The target is a DUF1816 domain-containing protein from Cyanophyceae.

Target sequence, possibly a single domain of the protein: MISLENIEESFMSTLQKLGQAWWIELITDNPWCKYYFGPFVSSHEAQFNLAGYIEDLEQEKAQISAVSIQCCQPKQLTMFED

Starting nanobody (VHH) binder, numbered sequentially rather than by an antibody scheme: EVQLLESGGGLVQPGGSLRLSCAASGFNFSIYAMSWVRQAPGKGPEWVSGIDPSGGSTYYARSVKGRFTISRDNSKNTLYLQMNSLRAEDTAVYYCARAIPVSLPDGSSFLQTYRGQGTLVTVSS

Predicted starting complex, target first:
């Protein structure tokens, strides 16, 4: 039996392979970190979820310096400056 | 805790000028973009102006461009709005807002993360 969840997972995998999945890119300062949150099937879904990630990071006292929502294929979901 | 305290509002005649100030504390002011937002009686919030963290780029709503000037002094943790050639339709509560530079699908360039209590500007004869 094919479920809607299995169809959605196959579709998301295809979008990611083609670089068409949407991601939130979020940069902090002091320390510098770059985070990717996702993947999302649409830019609207990514934007709808953005506030929660900002709130979580601000509760950890992160200093968020930039945010973007874009289609991309991140190789690493978290990067740090040493 | 984050604090944004606006001042400089008041009653002014059409054609007059006011300078608003916003004192910031509780965060690293110099790494955040800042903006001014206003809300006229019975209307929703309207973005007025924005400025990048260094002060190098400034942005204005069409309704105020050429009349208002946003600036900041990072050594004093203070944001300013110089308002010239004031009109009755500029009457509103003006809010200082901390913002993050963004590139969002809806075309937004700033995401406001905190807003002060506001200062009232009344433009009336």
């Amino acid at each position: 039996m094919i479920s809607l969840e299995n169809i959605e997972e196959s579709f998301m995998s295809t979008l990611q392979k083609l670089g068409q999945a949407w991601w939130i890119e979020l940069i902090t300062d002091n320390p510098w970190c770059k985070y990717y949150f996702g993947p999302f099937v649409s830019s609207h879904e990514a934007q709808f979820n953005l506030a929660g990630y900002i709130e979580d990071l601000e509760q950890e006292k992160a200093q968020i310096s930039a945010v973007s929502i874009q289609c991309c294929q991140p190789k690493q979901l978290t990067m740090f400056e040493d | 805790e984050v604090q944004l305290l606006e001042s400089g509002g008041g009653l002014v005649q059409p054609g007059g000028s006011l300078r608003l100030s916003c004192a910031a504390s509780g965060f690293n002011f110099s790494i955040y973009a800042m903006s001014w937002v206003r809300q006229a009686p019975g209307k929703g919030p309207e973005w007025v102006s924005g400025i990048d963290p260094s002060g190098g780029s400034t942005y204005y709503a069409r309704s105020v461009k050429g009349r208002f000037t946003i600036s900041r002094d990072n050594s004093k943790n203070t944001l300013y709005l110089q308002m010239n050639s004031l009109r009755a339709e500029d009457t509103a509560v003006y809010y200082c807002a901390r913002a993050i530079p963004v590139s969002l699908p809806d075309g937004s360039s700033f995401l406001q993360t905190y807003r002060g209590q506001g200062t009232l500007v009344t433009v009336s004869s």

Nothing here has been measured; all structures and effects on binding are computed predictions.

The first variant changes P to L at position 105, in the binder's CDR3. The starting design has no reliably modelled pose, so the proline has no assignable contacts. The variant is dropped, as it is predicted to bind the target worse. It cannot be placed with confidence either, which leaves the loss unexplained.

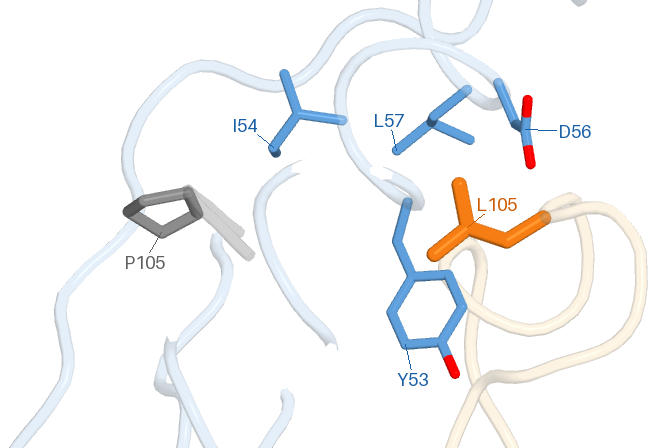
P to L at position 105, with the old binder laid onto the new pose, showing the old side chain in gray, the new one in orange and target Y53, I54, D56 and L57 in blue. The close-ups each come from a single predicted structure, whose polar contacts are dashed; the description keeps to bonds found in a majority of the models.

Also made from the starting design, S to Y at position 109 replaces a small CDR3 residue whose contacts are unknown. The substitution is predicted to be highly beneficial for binding, and the variant becomes the current lead. The complex now has a defined pose, in which Y109 hydrogen bonds to Q47 on a target helix. The long, rigid side chain probably reaches a surface that serine cannot.

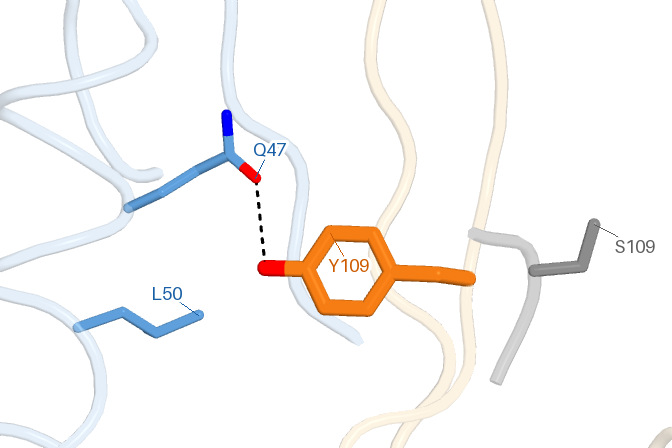
S to Y at position 109, with target Q47 and L50.

R to L at position 98 alters a CDR3 residue that forms a salt bridge with target E58. The model suggests that this leaves affinity far lower than in the current lead, and it no longer settles on a pose. Leucine is shorter and uncharged, so the likely cause is the loss of a charge pair that positions the loop against the helix.

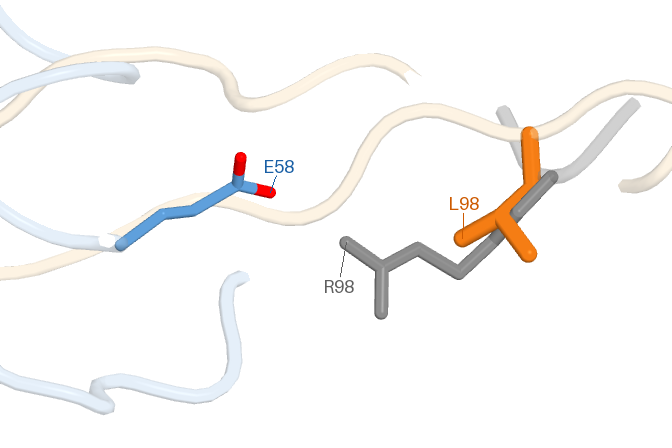
R to L at position 98, laid onto the earlier design's pose, with target E58.

In CDR3, L to Y at position 104 replaces a side chain that lies against target Q47 and I69. The variant is predicted to bind worse and is set aside. Y104 keeps only the I69 contact, and although binder Y109 now rests against Q47, binder L111 loses target L50. The larger ring may shift the way the loop sits on the helix.

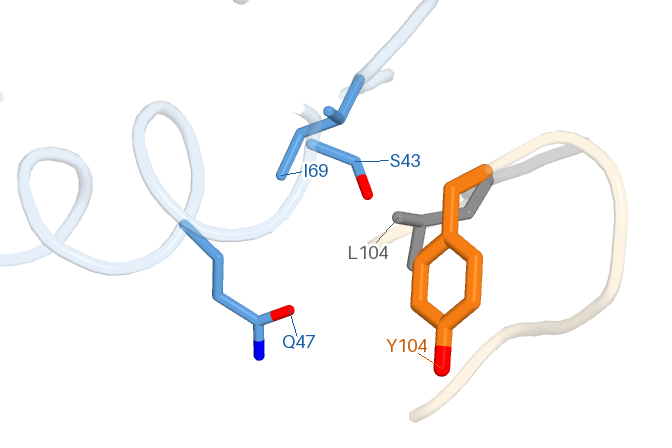
L to Y at position 104, with target S43, Q47 and I69.

Y to L at position 109 exchanges the hydrogen-bond partner of target Q47 for an aliphatic residue. The substitution is predicted to be detrimental to binding. L109 makes no lasting contact, and the loop's other contacts shift. Binder P105 moves from target W22 to S43 and I69, and binder D106 hydrogen bonds to Q47, while binder V102 and L104 lose target L50 and Q47, respectively. Tyrosine may therefore help seat its neighbors.

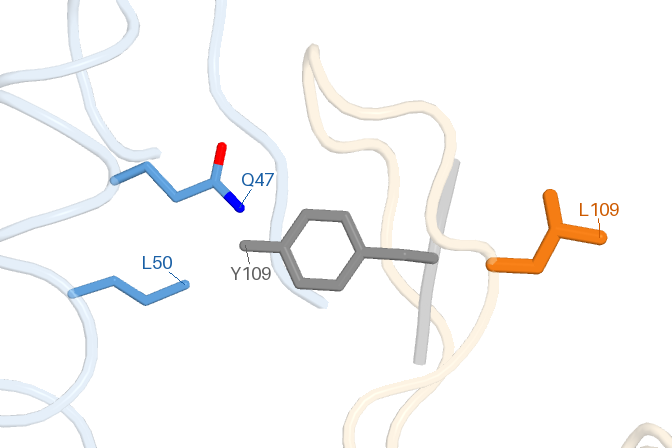
Y to L at position 109, with target Q47 and L50.

Y to H at position 109 puts a smaller polar ring in place of the one that reaches target Q47. The model suggests that affinity ends up lower than in the current lead. H109 has no stable partner on the target. Binder P105 gains target S43 and I69, but binder V102 and L104 again lose L50 and Q47. Histidine can form hydrogen bonds, but it appears too short to stand in for tyrosine.

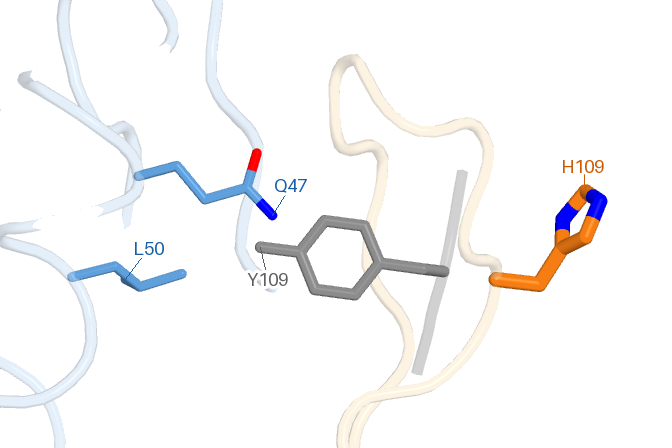
Y to H at position 109, with target Q47 and L50.

T to F at position 113 enlarges a CDR3 residue that only grazes target I54 and E58. The variant is dropped, with far worse predicted binding and no dependable pose. A phenyl ring may crowd the area where binder R98 pairs with E58, since a light contact does not necessarily mean there is space to fill.

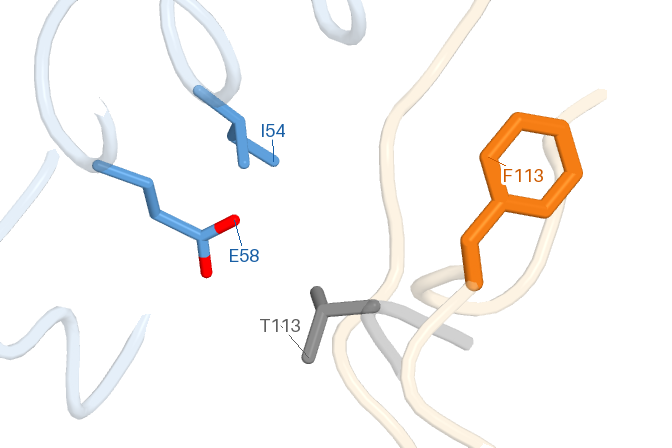
T to F at position 113, laid onto the earlier design's pose, with target I54 and E58.

P to F at position 105 replaces the proline that, in the current lead, rests on target W22. This substitution is predicted to be strongly detrimental to binding, and the binder can no longer be placed reliably. Because leucine also fares worse here in the starting design, proline's restraint on the backbone probably matters more than added hydrophobic surface.

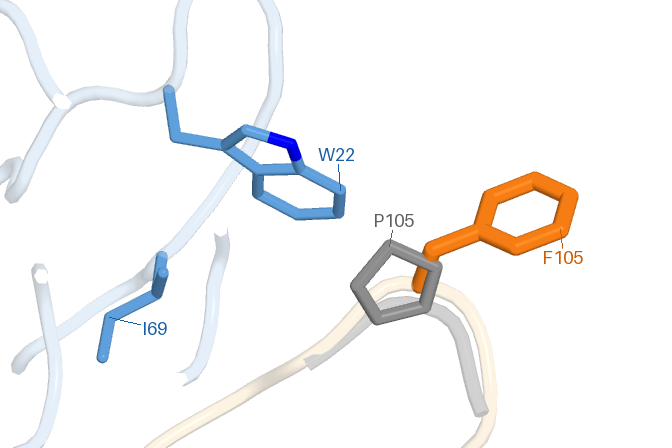
P to F at position 105, with target W22 and I69.

L to Q at position 104 introduces an amide where leucine contacts target Q47 and I69. According to the model, this leaves affinity lower than before. Q104 still touches I69 and forms a hydrogen bond to Q47, while binder Y109 loses its own bond to that residue. Taken with the tyrosine variant, this suggests that a compact nonpolar side chain best suits the space between the target's helix and strand.

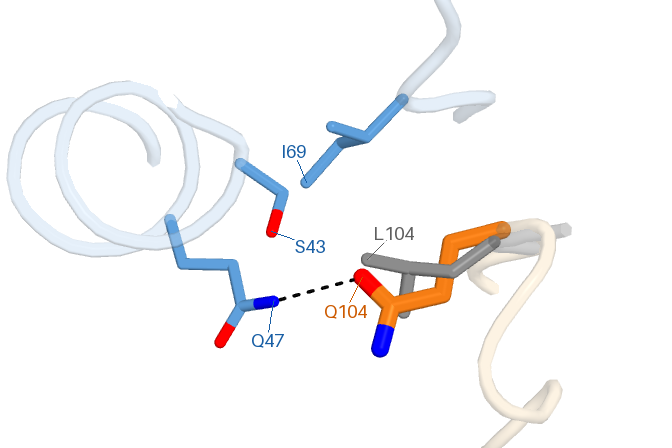
L to Q at position 104, with target S43, Q47 and I69.

In CDR1, N to Y at position 28 changes a residue in marginal contact with Q63, on a target loop. The variant is predicted to bind far worse and is discarded. No trustworthy pose remains, so contacts cannot explain the size of the loss, though the ring may be too bulky for this edge of the interface.

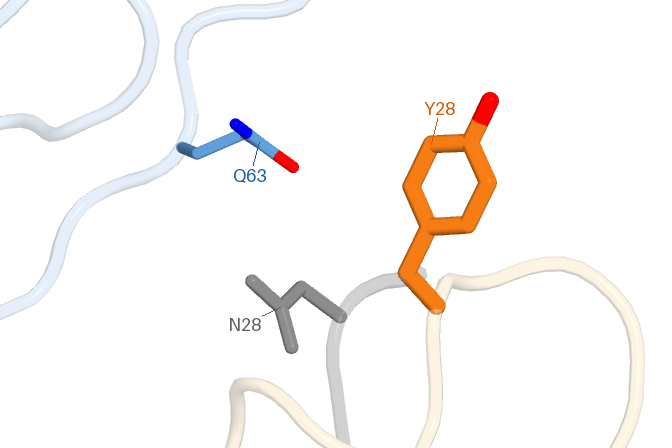
N to Y at position 28, with target Q63.

Y to Q at position 109 swaps the ring whose residue hydrogen bonds to target Q47 for a flexible amide. The predicted effect on binding is detrimental. Q109 holds no consistent contact, and binder V102 loses target L50 and V67. As in the leucine variant, binder P105 trades target W22 for S43 and I69, and binder D106 bonds to Q47. Hydrophobicity, a small ring and polarity each seem insufficient without tyrosine's size and shape.

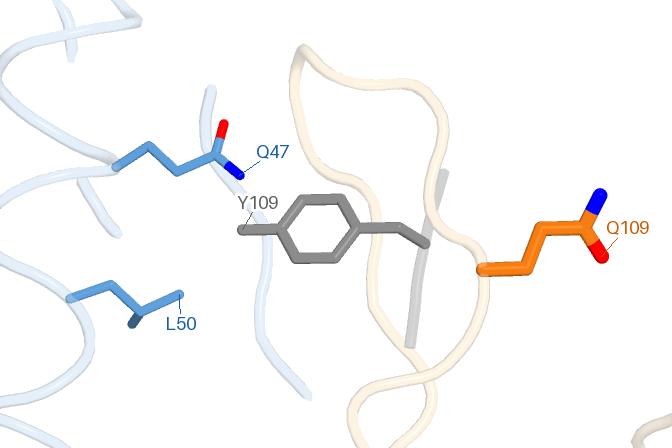
Y to Q at position 109, with target Q47 and L50.

S to F at position 103 alters a CDR3 residue that lies against target S68 and makes backbone-to-backbone hydrogen bonds with V67 and I69. The model suggests that affinity stays about where it was, and the current lead keeps its serine. F103 makes the same contacts. Pairing with this target strand runs through the main chain, which probably explains why such different side chains serve similarly.

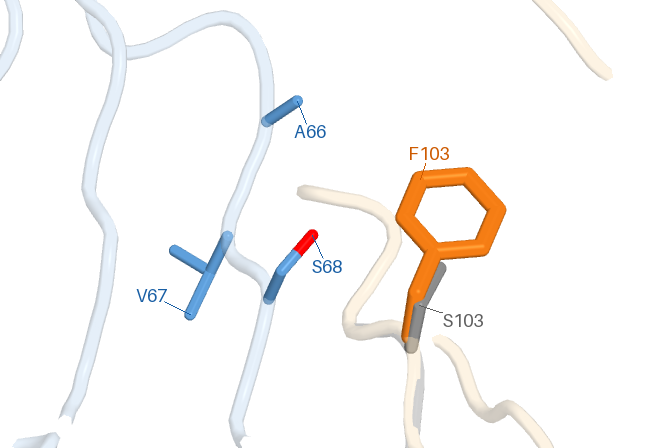
S to F at position 103, with target A66, V67 and S68.

Y to D at position 32 replaces a CDR1 tyrosine that sits against target Q63 and I64 and hydrogen bonds to the I64 backbone. The variant is dropped, as its computed binding is far worse. The model finds no convincing pose. Aspartate probably cannot cover the same surface or reach the backbone, and its charge may be unfavorable near target E58.

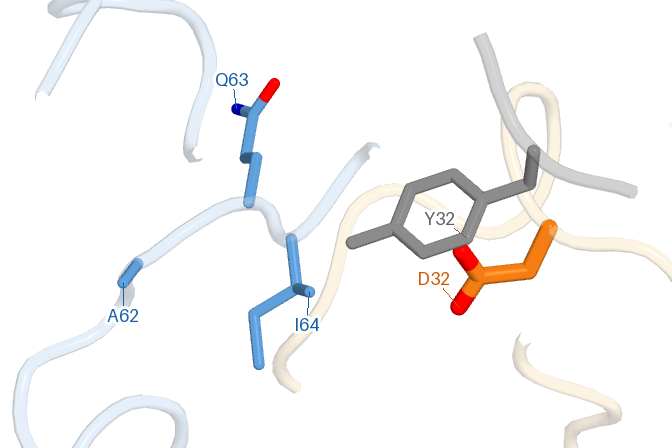
Y to D at position 32, with target A62, Q63 and I64.

T to H at position 113 places a polar ring where threonine brushes target I54 and E58. Applied to the current lead, it is predicted to be detrimental to binding. H113 touches the same residues just as lightly, and binder Y109 loses its hydrogen bond to target Q47. As with phenylalanine, the extra bulk may disturb the loop while adding no useful contact.

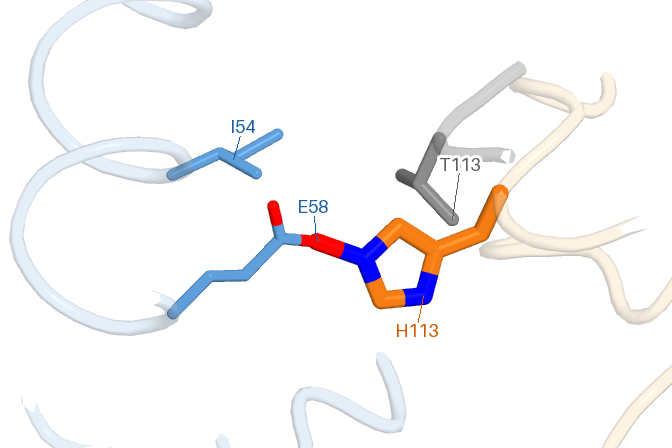
T to H at position 113, with target I54 and E58.

In CDR3, P to F at position 101 changes a residue whose backbone hydrogen bonds to that of target V67. Modelled affinity remains about the same, and the substitution is not carried forward. F101 only skims V67, binder I100 loses target A66, and binder Y109 loses its bond to Q47, while binder Y32 gains a hydrogen bond to target E58. These changes may offset one another, and they suggest that the Y109 hydrogen bond is not essential in itself.

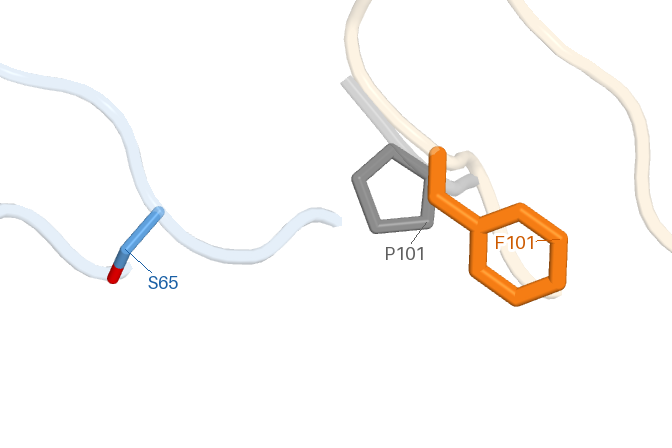
P to F at position 101, with target S65.

I to D at position 100 alters a CDR3 residue nestled among target I54, I64, A66 and V67. The variant is expected to bind far worse and is rejected. It has no well-defined pose. The likely reason is that aspartate gives up hydrophobic packing and would have to shed water to bury its charge against a nonpolar patch.

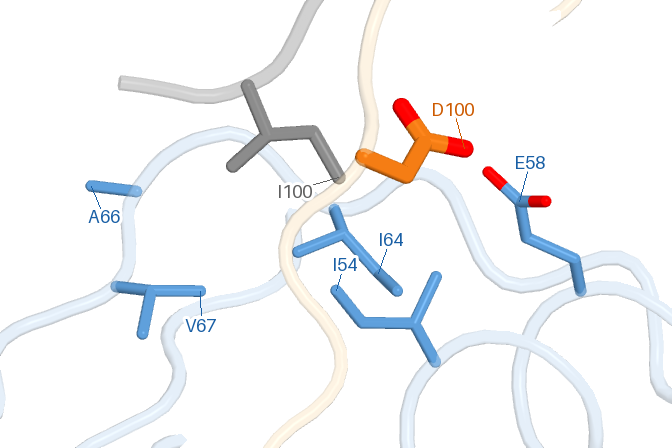
I to D at position 100, laid onto the earlier design's pose, with target I54, E58, I64, A66 and V67.

N to T at position 28 replaces the asparagine that just reaches target Q63. The substitution is predicted to be beneficial for binding, and it joins Y109 in the current lead. T28 hydrogen bonds to Q63 through both its backbone and its side chain. A short, branched residue with a hydroxyl group appears to fit this loop better than either asparagine or tyrosine.

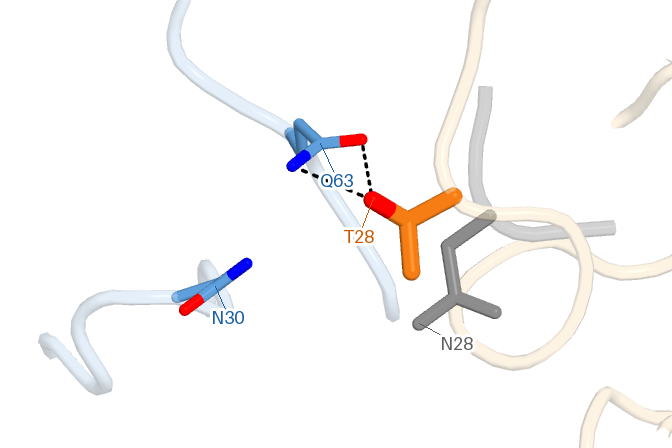
N to T at position 28, with target N30 and Q63.

I to Y at position 100 puts an aromatic ring where isoleucine contacts target I54, I64, A66 and V67. The model suggests that this leaves affinity higher than before, and the variant becomes the current lead. Y100 lies against target I54, E58, I64 and V67 and hydrogen bonds to E58. Binder Y109 and L111 gain packing with target Q47 and A51, respectively, while binder T28 loses its hydrogen bonds to Q63 and binder I31 loses target D29. Unlike aspartate, tyrosine can cover the nonpolar patch and donate a hydrogen bond to its acidic rim, which plausibly outweighs the CDR1 losses.

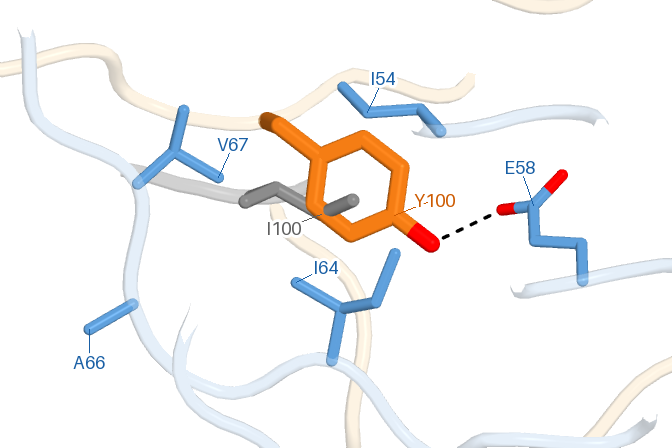
I to Y at position 100, with target I54, E58, I64, A66 and V67.

The best design overall combines N to T at position 28, I to Y at position 100 and S to Y at position 109. It is predicted to bind far better than the starting design, although its interface is modelled with only moderate confidence.

Final sequence: EVQLLESGGGLVQPGGSLRLSCAASGFTFSIYAMSWVRQAPGKGPEWVSGIDPSGGSTYYARSVKGRFTISRDNSKNTLYLQMNSLRAEDTAVYYCARAYPVSLPDGSYFLQTYRGQGTLVTVSS

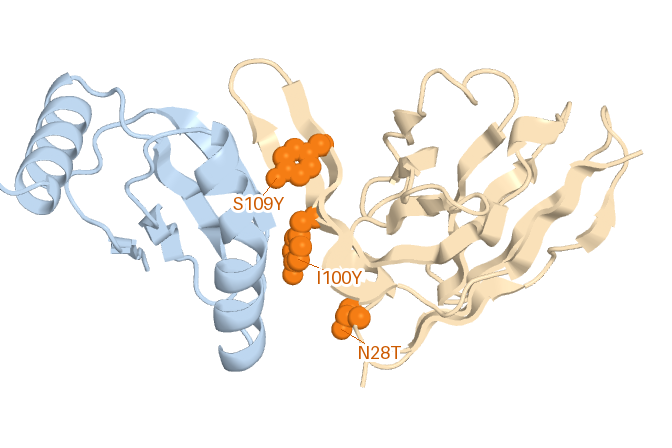
The whole final complex, with the target in pale blue, the binder in pale orange and the side chains that differ from the start as orange spheres.

Against this target, the predictions favor a CDR3 that spans the helical face from Q47 to E58 and the strand from V67 to I69. On the binder, position 98 is best served by a positive charge that pairs with target E58. Position 100 calls for a largely hydrophobic side chain against target I54, I64 and V67, preferably a tyrosine that also bonds to E58. At position 109, tyrosine beside target Q47 is favored over serine, leucine, histidine and glutamine. Binder V102, L104 and L111 supply aliphatic packing across target Q47, L50, A51, V67 and I69, and binder P105 meets target W22. Position 103 pairs with the strand through its backbone and, like position 101, accepts phenylalanine without predicted gain.

In CDR1, the predictions favor keeping tyrosine at position 32 and using threonine at position 28, although the threonine's hydrogen bonds do not persist in the final model, where binder I31 contacts target Q63. They argue against aspartate at positions 32 and 100, loss of the charge at 98, and rings at 28 and 113. They also disfavor tyrosine or glutamine in place of L104, and larger hydrophobic residues in place of P105.